Client: The binder covers a mostly helical surface of a Fido domain-containing protein from Rhodobacterales, where aromatic and aliphatic side chains lie among charged ones.

The target sequence is: MPRFEPLSELKDTRFLNREDVDFFHEEILNPGQILGYKCLPDLLGAIGRPVNALYYDPDCDLVKVAAYYWHGISTSHGYIDGNKRTGFVSATNFLLMNGISFEAPDHAVGRMIEKLFENNTAEGDHFDLDVLENILRRHCHWS

The starting 75-residue minibinder is: DEEEIREKIKEILEEKIKEVSEKYEKLIEAIKESDEFSEEEKEEILKKLDRKMERKLVLLITLKKNPDLLFGYFQ

Backbone model:
């Protein structure tokens, strides 16, 4: 497993803003899906949470921040459609902006992620951040 | 078959990355050479352009590395 320095030891972490996430959302919607916000305050909370990790999670690193983006945006219901896709793409784009590439194995990333969200209700409320973080750590490397 | 389609998508995205890079480089140079803006105004415009270029390029690179995202397998 690659090791990453704690966020507190980094000086210039490039965090996402809402304009970034909106752009990703618009570009990755499937045909027939509806563009637009369902609950903008929920989206803004999801985007702000990873920035706050500097103060509340001293062992947090770039991969954990990406997991915060993925989990927060996916579960926020901030958009009408595409929250899960936007969350994943936002997390991986955040990592790439900070020099870390995500590369899944030969299998379809979408099928892997969809299975995880389908099984979430079967496990109750314990799926989420830790599982997403583990997926990211297994597939990330410095660019 | 799927592997051939994936390779075709990667080639298309590679060309799109070059197109976006070239378009933004030309636009950035045009702003730098303009007489319509103060140096302070140029700095602000260039900062916004750099960010717009960055978000487009990281998305294209992510899609090139993960072409299955274009198949619409999850929400």
């Amino acid at each position: 497993m690659p090791r990453f320095e704690p966020l507190s030891e980094l000086k210039d972490t490039r965090f996402l803003n809402r304009e970034d996430v909106d752009f990703f959302h618009e570009e990755i919607l499937n045909p027939g899906q509806i563009l637009g916000y369902k609950c903008l305050p929920d989206l803004l909370g999801a985007i702000g949470r990873p920035v706050n990790a500097l103060y509340y999670d001293p062992d947090c690193d770039l991969v954990k921040v990406a997991a915060y983006y993925w989990h927060g945006i996916s579960t926020s219901h901030g958009y009408i459609d595409g929250n899960k896709r936007t969350g994943f793409v936002s997390a991986t784009n955040f990592l790439l902006m900070n020099g870390i590439s995500f590369e899944a194995p030969d299998h379809a990333v979408g099928r892997m992620i969809e299975k995880l969200f389908e099984n979430n209700t079967a496990e109750g409320d314990h799926f989420d951040l830790d599982v997403l973080e583990n997926i990211l750590r297994r597939h990330c490397h410095w660019s | 078959d799927e592997e051939e389609i994936r390779e075709k998508i990667k080639e298309i995205l590679e060309e799109k990355i070059k197109e976006v890079s070239e378009k933004y480089e030309k636009l950035i140079e045009a702003i730098k050479e303009s007489d319509e803006f103060s140096e302070e105004e140029k700095e602000e415009i260039l900062k916004k352009l750099d960010r717009k270029m960055e978000r487009k390029l990281v998305l294209l690179i992510t899609l090139k590395k993960n072409p299955d995202l274009l198949f619409g397998y999850f929400q």

Consultant: The structures and outcomes here are computed rather than measured, with each effect judged from a predicted interface. Every variant edits the best binder so far, the incumbent, and is compared with it.

Client: Estimate whether lysine 56 to histidine with valine 58 to threonine, both in helix 2, improves, impairs or maintains predicted binding.

Consultant: It is predicted to impair binding greatly. His56 still rests against target Phe23. Val58 fits against target Phe24, Asn93, Leu96 and Met97, whereas Thr58 keeps Leu96 and hydrogen-bonds to Asn93. A hydroxyl may suit this largely hydrophobic patch poorly, though neither edit is isolated.

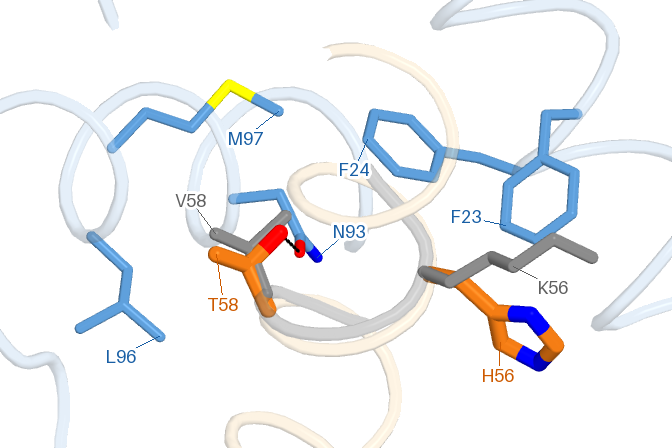
Valine 58 to threonine and lysine 56 to histidine, with old side chains gray, new ones orange, and target Phe23, Phe24, Asn93, Leu96 and Met97 blue. These views use one predicted model apiece and draw its polar contacts as dashes; some don't hold up in repeat predictions, and the text doesn't count them.

Client: Does arginine 55 to tryptophan with leucine 69 to asparagine make the binder stick better?

Consultant: No, predicted binding is far worse. Arg55, in helix 2, forms salt bridges with target Glu19 and Asp20, while loop residue Leu69 touches target Phe88. The edits remove a positive charge and a hydrophobic side chain, and the variant cannot be placed reliably.

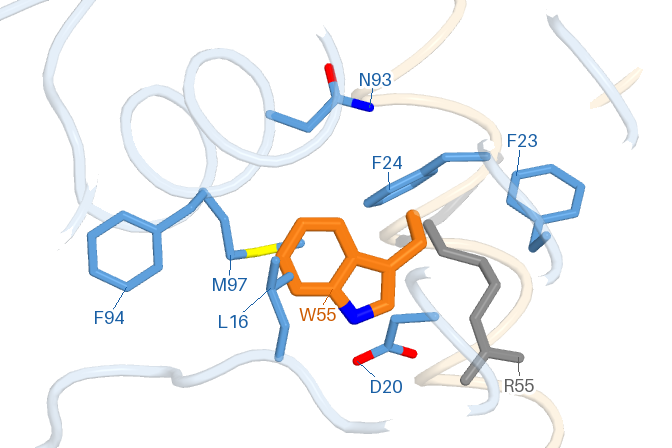
Arginine 55 to tryptophan, near target Asp20, Phe23 and Phe24.

Client: Does binding survive arginine 55 to lysine, isoleucine 61 to valine and aspartate 68 to glutamate intact?

Consultant: No, it is predicted to weaken. Lys55 keeps the salt bridge to target Asp20 but loses Glu19, and Val61 still meets target Leu96. In the loop, Glu68 loses aspartate's hydrogen bond to the target's Ala108 backbone. Preserving charge apparently need not preserve geometry.

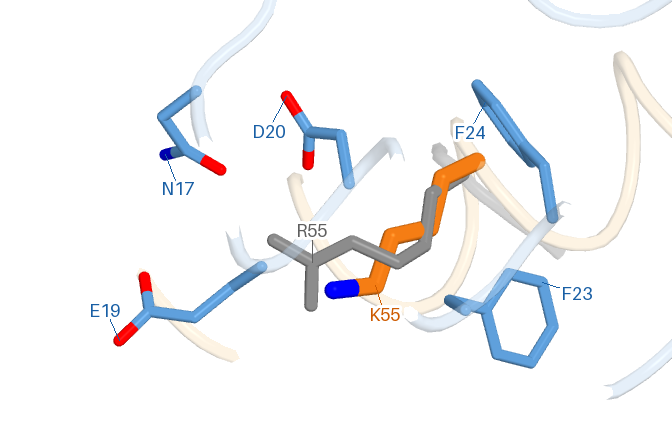
Arginine 55 to lysine, with target Glu19, Asp20 and Phe23.

Client: What is your estimate for asparagine 66 to proline with phenylalanine 74 to tyrosine, in the terminal loop?

Consultant: Binding is expected to suffer badly. Asn66 only grazes the target, while Phe74 lies against target residues including Arg85 and Ile113. Proline restricts the backbone and tyrosine adds a hydroxyl, but without a dependable pose the cause stays open.

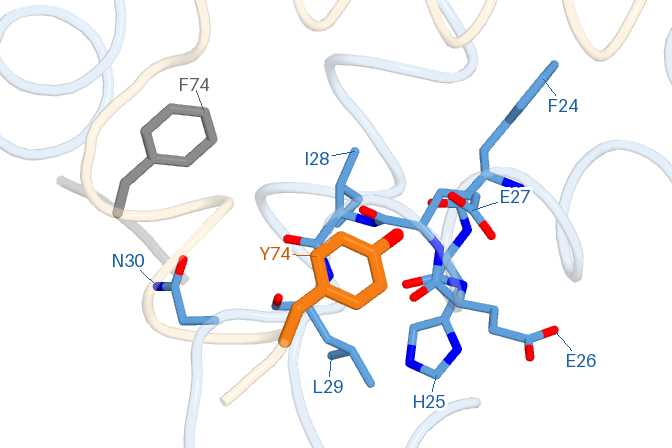
Phenylalanine 74 to tyrosine, overlaid on the incumbent's pose, with target Phe24 through Asn30.

Client: In your view, does arginine 55 to lysine with leucine 59 to phenylalanine strengthen binding?

Consultant: No, expected binding is much weaker. Leu59, in helix 2, sits against target Phe23, Phe24 and Glu27, and Arg55 shares both rings. Changing these neighbours together may disturb their fit, but the new placement is too uncertain to blame either.

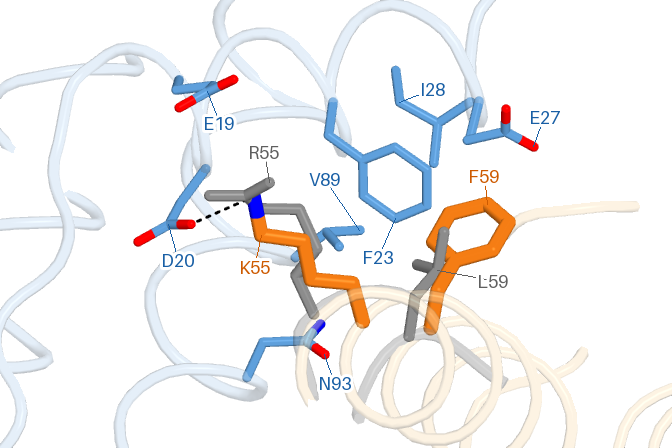
Leucine 59 to phenylalanine and arginine 55 to lysine, with target Asp20, Phe23 and Ile28.

Client: Does binding hold up under lysine 56 to methionine and threonine 62 to glutamine?

Consultant: No, modelled binding weakens. Met56 retains target Phe23. In helix 2, Thr62 hydrogen-bonds to target Asn93, while the longer Gln62 bonds to Thr92 instead. Binder Val58 also loses target Phe24, suggesting a less snug helix.

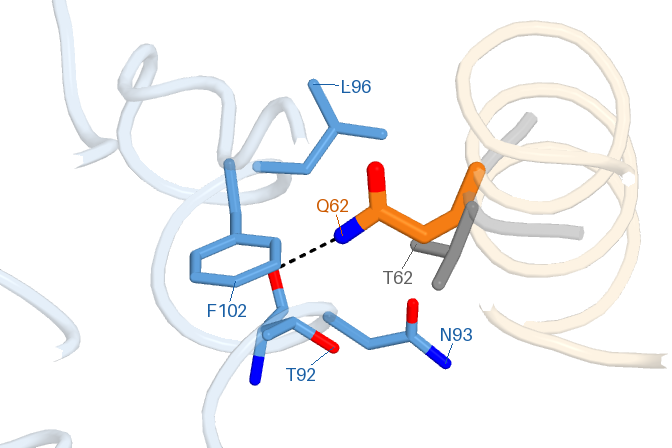
Threonine 62 to glutamine, beside target Thr92, Asn93 and Leu96.

Client: Would arginine 6 to isoleucine with leucine 59 to glutamate improve, impair or maintain binding?

Consultant: It is expected to impair binding severely, with no trustworthy pose. Removing Arg6 from helix 1 should relieve repulsion from target Arg111. However, Glu59 would bring a negative charge against target Phe23, Phe24 and the acidic Glu27, a plausible mismatch.

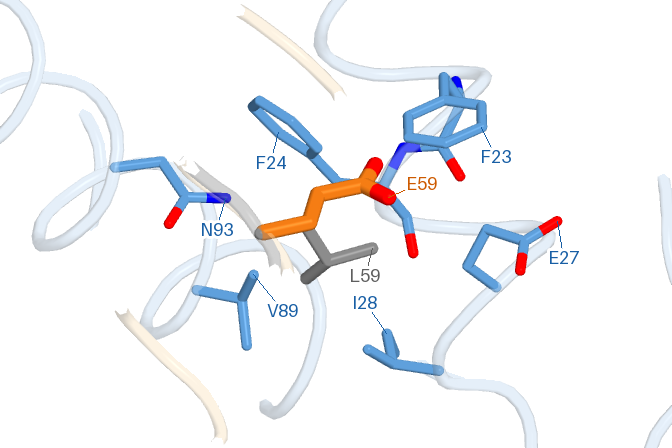
Leucine 59 to glutamate, overlaid on the incumbent's pose, with target Phe23, Phe24 and Glu27.

Client: Does arginine 6 to proline with tyrosine 73 to histidine tighten the binder's grip?

Consultant: No, predicted binding stays roughly where it is. Pro6 removes the like charge near target Arg111. In the loop, Tyr73 leans on target Gly110 and Arg111, whereas His73 only brushes Arg85 and Glu114. The effects may be small or may cancel. The starting design remains the incumbent.

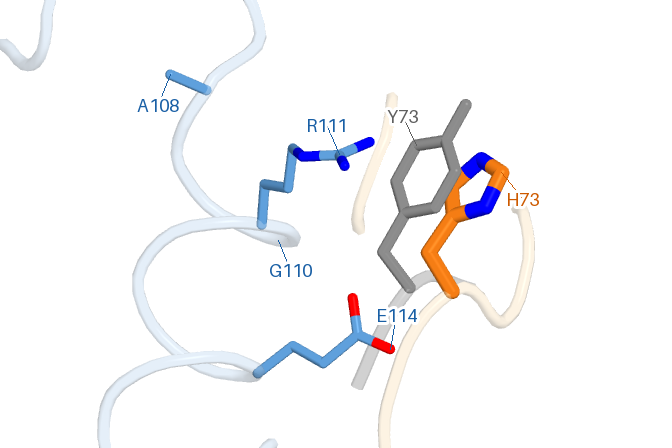
Tyrosine 73 to histidine, with target Gly110, Arg111 and Glu114.

Client: Does binding survive arginine 51 to leucine and glutamine 75 to arginine?

Consultant: No, it is expected to weaken sharply. Arg51, in helix 2, pairs with target Asp20 and hydrogen-bonds to the Phe15 backbone, and leucine's side chain can do neither. The terminal Gln75's bond to target Gln33 is also at risk, but the new contacts are unresolved.

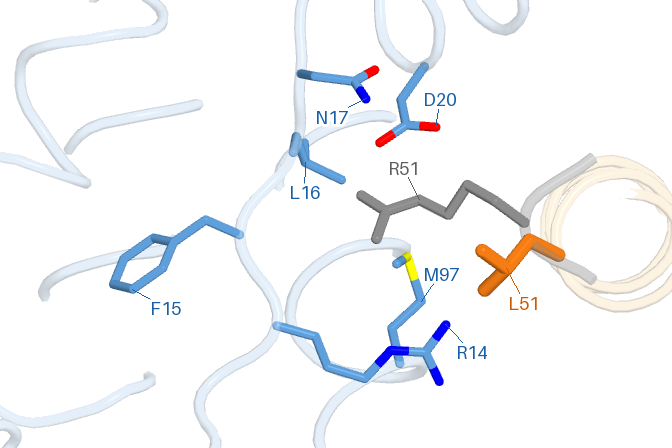
Arginine 51 to leucine, near target Arg14, Phe15 and Asp20.

Client: Estimate the effect of glutamate 54 to aspartate, valine 58 to phenylalanine and threonine 62 to leucine, along helix 2.

Consultant: They are predicted to impair binding. Asp54 keeps the salt bridge to target Arg14 but loses Met97. Phe58 retains target Leu96 and Met97, and Leu62 trades the hydrogen bond to target Asn93 for packing against Val89 and Thr92. The binder shifts, perhaps to accommodate the bulk, and its Arg55 loses target Glu19.

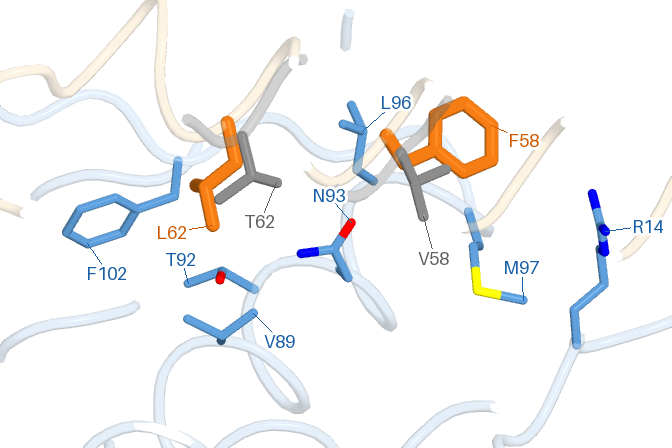
Valine 58 to phenylalanine and threonine 62 to leucine, with target Val89, Thr92, Leu96 and Met97.

Client: Do arginine 55 to methionine, leucine 59 to valine and lysine 65 to methionine help it stick?

Consultant: No, computed binding is far worse, and no clear pose emerges. Methionines cannot replace the salt bridges from Arg55 to target Glu19 and Asp20, or from Lys65 to target Glu103. The shorter Val59 may also underfill its site.

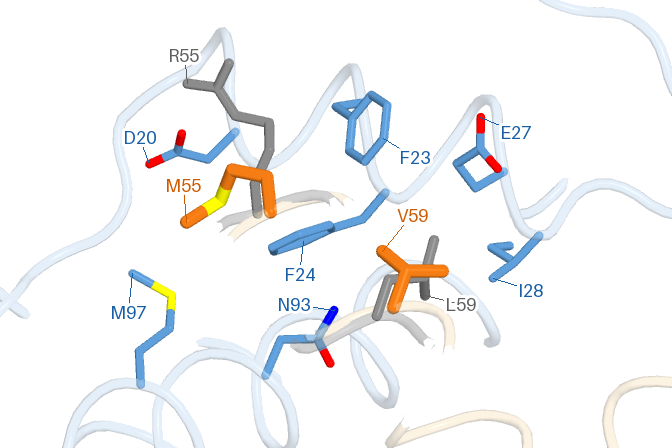
Arginine 55 to methionine and leucine 59 to valine, with target Asp20, Phe23 and Phe24.

Client: Does binding survive lysine 56 to histidine, leucine 59 to phenylalanine and lysine 65 to glutamine intact?

Consultant: Yes, and it is predicted to improve, so all three edits enter the incumbent. Phe59 keeps leucine's partners and also reaches target Ile28 and Val89, while its backbone bonds to Asn93. His56 stays on target Phe23. Gln65, ending helix 2, exchanges the salt bridge with target Glu103 for a hydrogen bond to Ser101. Fuller hydrophobic packing is a plausible reason, but Phe59 fares badly alongside Lys55, so context appears to matter.

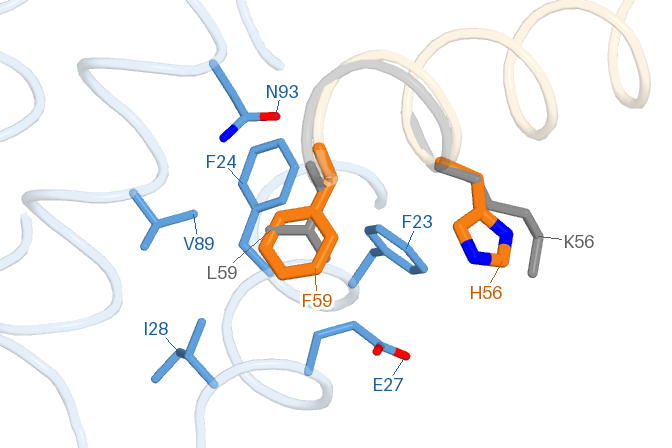
Leucine 59 to phenylalanine and lysine 56 to histidine, with target Phe23, Phe24, Ile28 and Val89.

Client: Would lysine 52 to alanine with asparagine 66 to tyrosine improve, impair or maintain binding?

Consultant: It is predicted to improve binding, and both edits join the incumbent. Position 52, in helix 2, has no lasting target contact either way. Asn66 bonds to the target backbone at Phe102 and Ala104, whereas Tyr66 nestles against target Phe88, Thr92 and Phe102 and hydrogen-bonds to Thr92. A ring with a polar tip seems suited to this mixed patch, though Ala52 could contribute by favoring the helix.

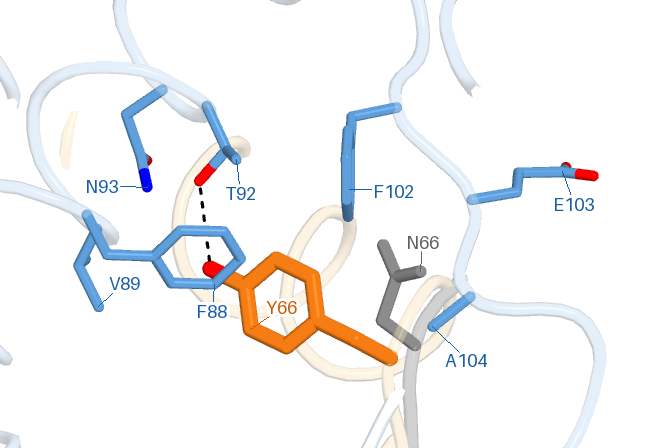
Asparagine 66 to tyrosine, among target Phe88, Thr92 and Phe102.

Client: Do glutamate 54 to arginine, arginine 55 to aspartate and phenylalanine 59 to leucine make it stick better?

Consultant: No, predicted binding drops steeply, and the pose is uncertain. In the incumbent's arrangement, Arg54 would face target Arg14 and Asp55 would face target Asp20, turning salt bridges into repulsions. Leu59 would also give up the ring's reach.

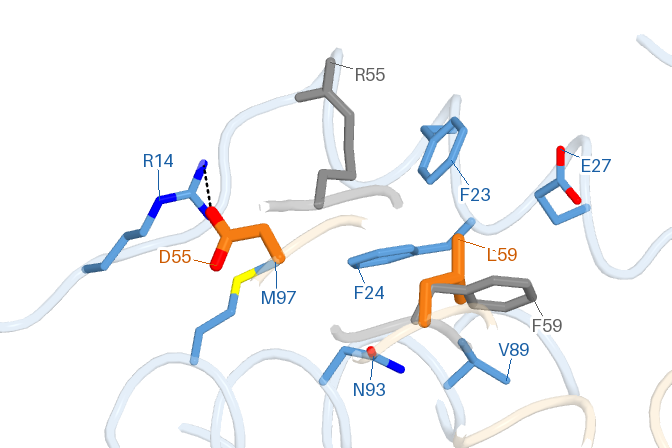
Phenylalanine 59 to leucine and arginine 55 to aspartate, with target Phe23, Phe24 and Val89.

Client: Does binding withstand serine 21 to valine, arginine 51 to histidine and isoleucine 61 to threonine?

Consultant: No, it is modelled as far weaker, without a reliable placement. Ser21, in helix 1, has no regular target partner. The shorter, mostly neutral His51 probably cannot reproduce arginine's links to target Phe15 and Asp20, and Thr61 offers target Leu96 less hydrophobic surface.

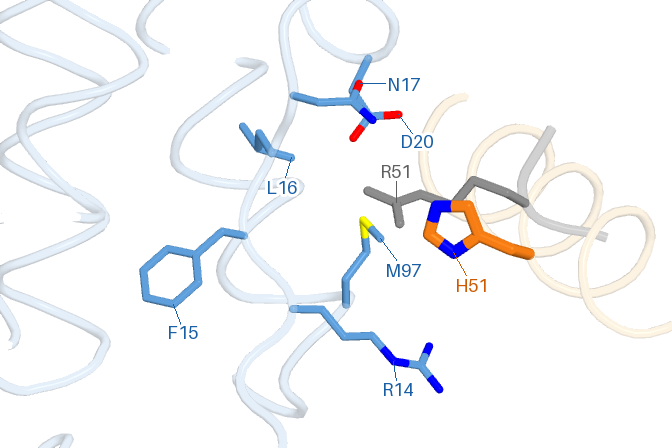
Arginine 51 to histidine, near target Arg14, Phe15 and Asp20.

Client: What is your estimate for aspartate 1 to serine with valine 58 to threonine?

Consultant: It is expected to impair binding greatly. Neither residue at the binder's N-terminus engages the target steadily, so suspicion falls on Thr58, which keeps target Asn93 and Leu96 but loses Met97. Binder Arg6 also loses its bonds to the target backbone at Ala104 and Pro105. These modest changes only partly explain so large a drop.

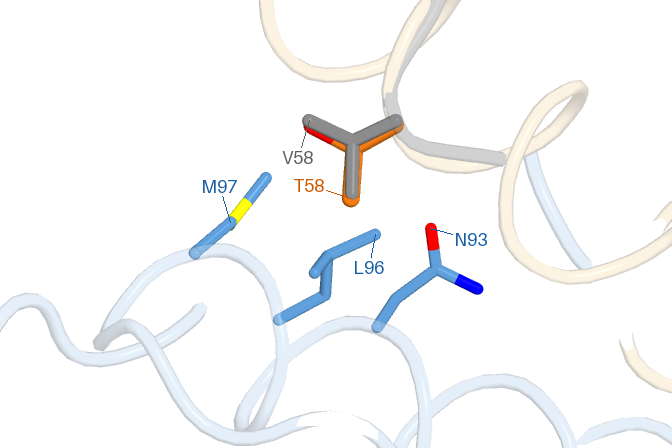
Valine 58 to threonine, with target Asn93, Leu96 and Met97.

Client: Does valine 58 to threonine with tyrosine 73 to glutamine strengthen binding?

Consultant: No, expected binding is worse. Thr58 holds only target Leu96. Tyr73 rests on target Glu27 in this incumbent, while Gln73 merely skims Ile28 through Pro31. Every Thr58 variant loses target Met97, which suggests that valine's methyl group matters.

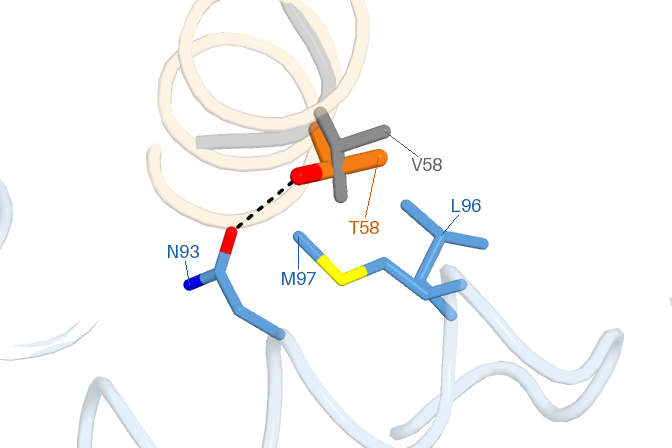
Valine 58 to threonine, beside target Asn93, Leu96 and Met97.

Client: Does binding survive glutamate 2 to aspartate, arginine 51 to glutamine and glutamine 65 to lysine?

Consultant: No, it is predicted to weaken greatly. In helix 1, Asp2 loses glutamate's links to target His107 and Arg111. Gln51 lets go of target Phe15 and Asp20, and the binder shifts. Lys65 regains the salt bridge with target Glu103, apparently too little to compensate.

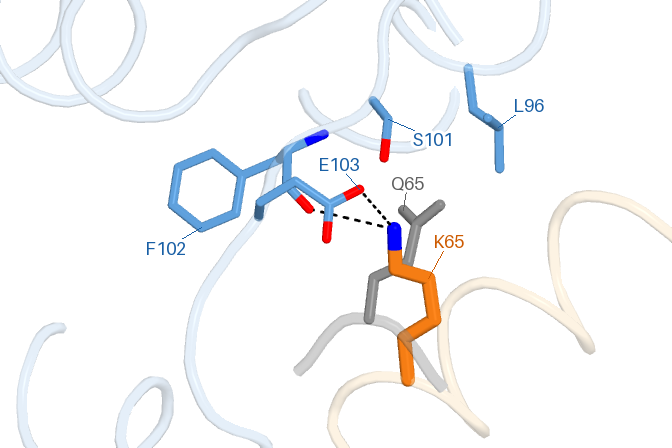
Glutamine 65 to lysine, with target Ser101, Phe102 and Glu103.

Client: Estimate whether arginine 51 to histidine with glycine 72 to glutamate improves, impairs or maintains predicted binding.

Consultant: It is predicted to impair binding severely, leaving the pose unresolved. Arg51's hold on target Phe15 and Asp20 is again at stake. Gly72 bonds through its backbone to target Asn30, and glutamate might disfavor that loop shape. Either edit could be responsible.

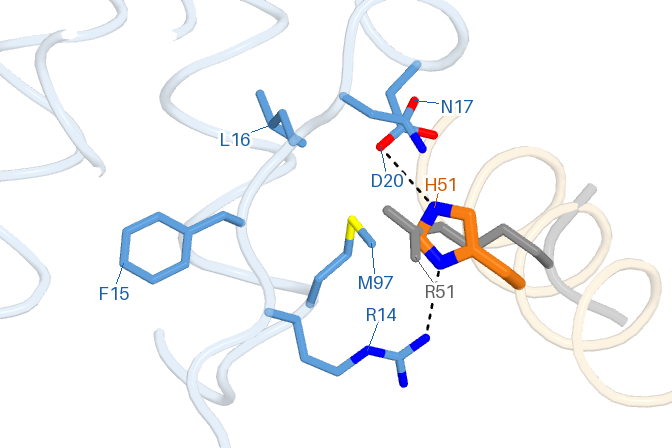
Arginine 51 to histidine, with target Phe15, Asn17 and Asp20.

Client: Which design comes out best overall?

Consultant: The one carrying Ala52, His56, Phe59, Gln65 and Tyr66. Its predicted binding is far better than the starting design's, and its interface is modelled with confidence.

Its sequence is: DEEEIREKIKEILEEKIKEVSEKYEKLIEAIKESDEFSEEEKEEILKKLDRAMERHLVFLITLKQYPDLLFGYFQ

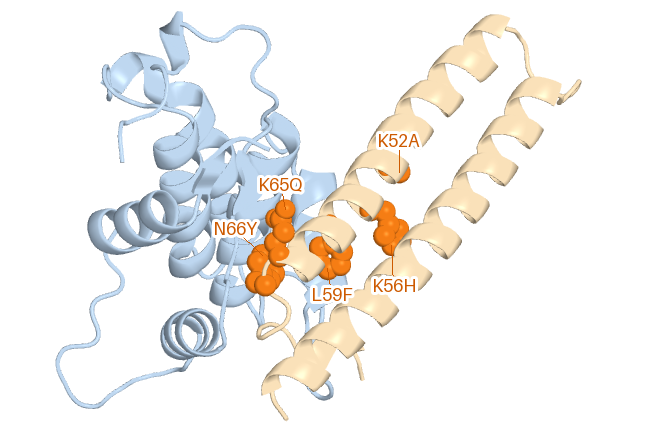
The whole final complex, with the target pale blue, the binder pale orange and side chains that differ from the start as orange spheres.

Client: What does this target want from a binder?

Consultant: The predictions favor an interface carried by helix 2, with charged anchors beside a hydrophobic centre. Binder Arg51 and Arg55 meet target Asp20, and Glu54 meets target Arg14. Position 58 suits a small nonpolar side chain against target Leu96 and Met97, position 59 an aromatic ring reaching target Ile28 and Val89, and position 62 a short hydrogen-bonding partner for target Asn93. Further along, the favored design places glutamine at 65 beside target Ser101 and tyrosine at 66 against target Phe88, Thr92 and Phe102.

They argue against replacing either arginine, reversing the anchors' charges, putting threonine at 58 or an acid at 59, and enlarging position 62. Because every variant combines edits, these preferences are inferences from the contacts and recurring patterns.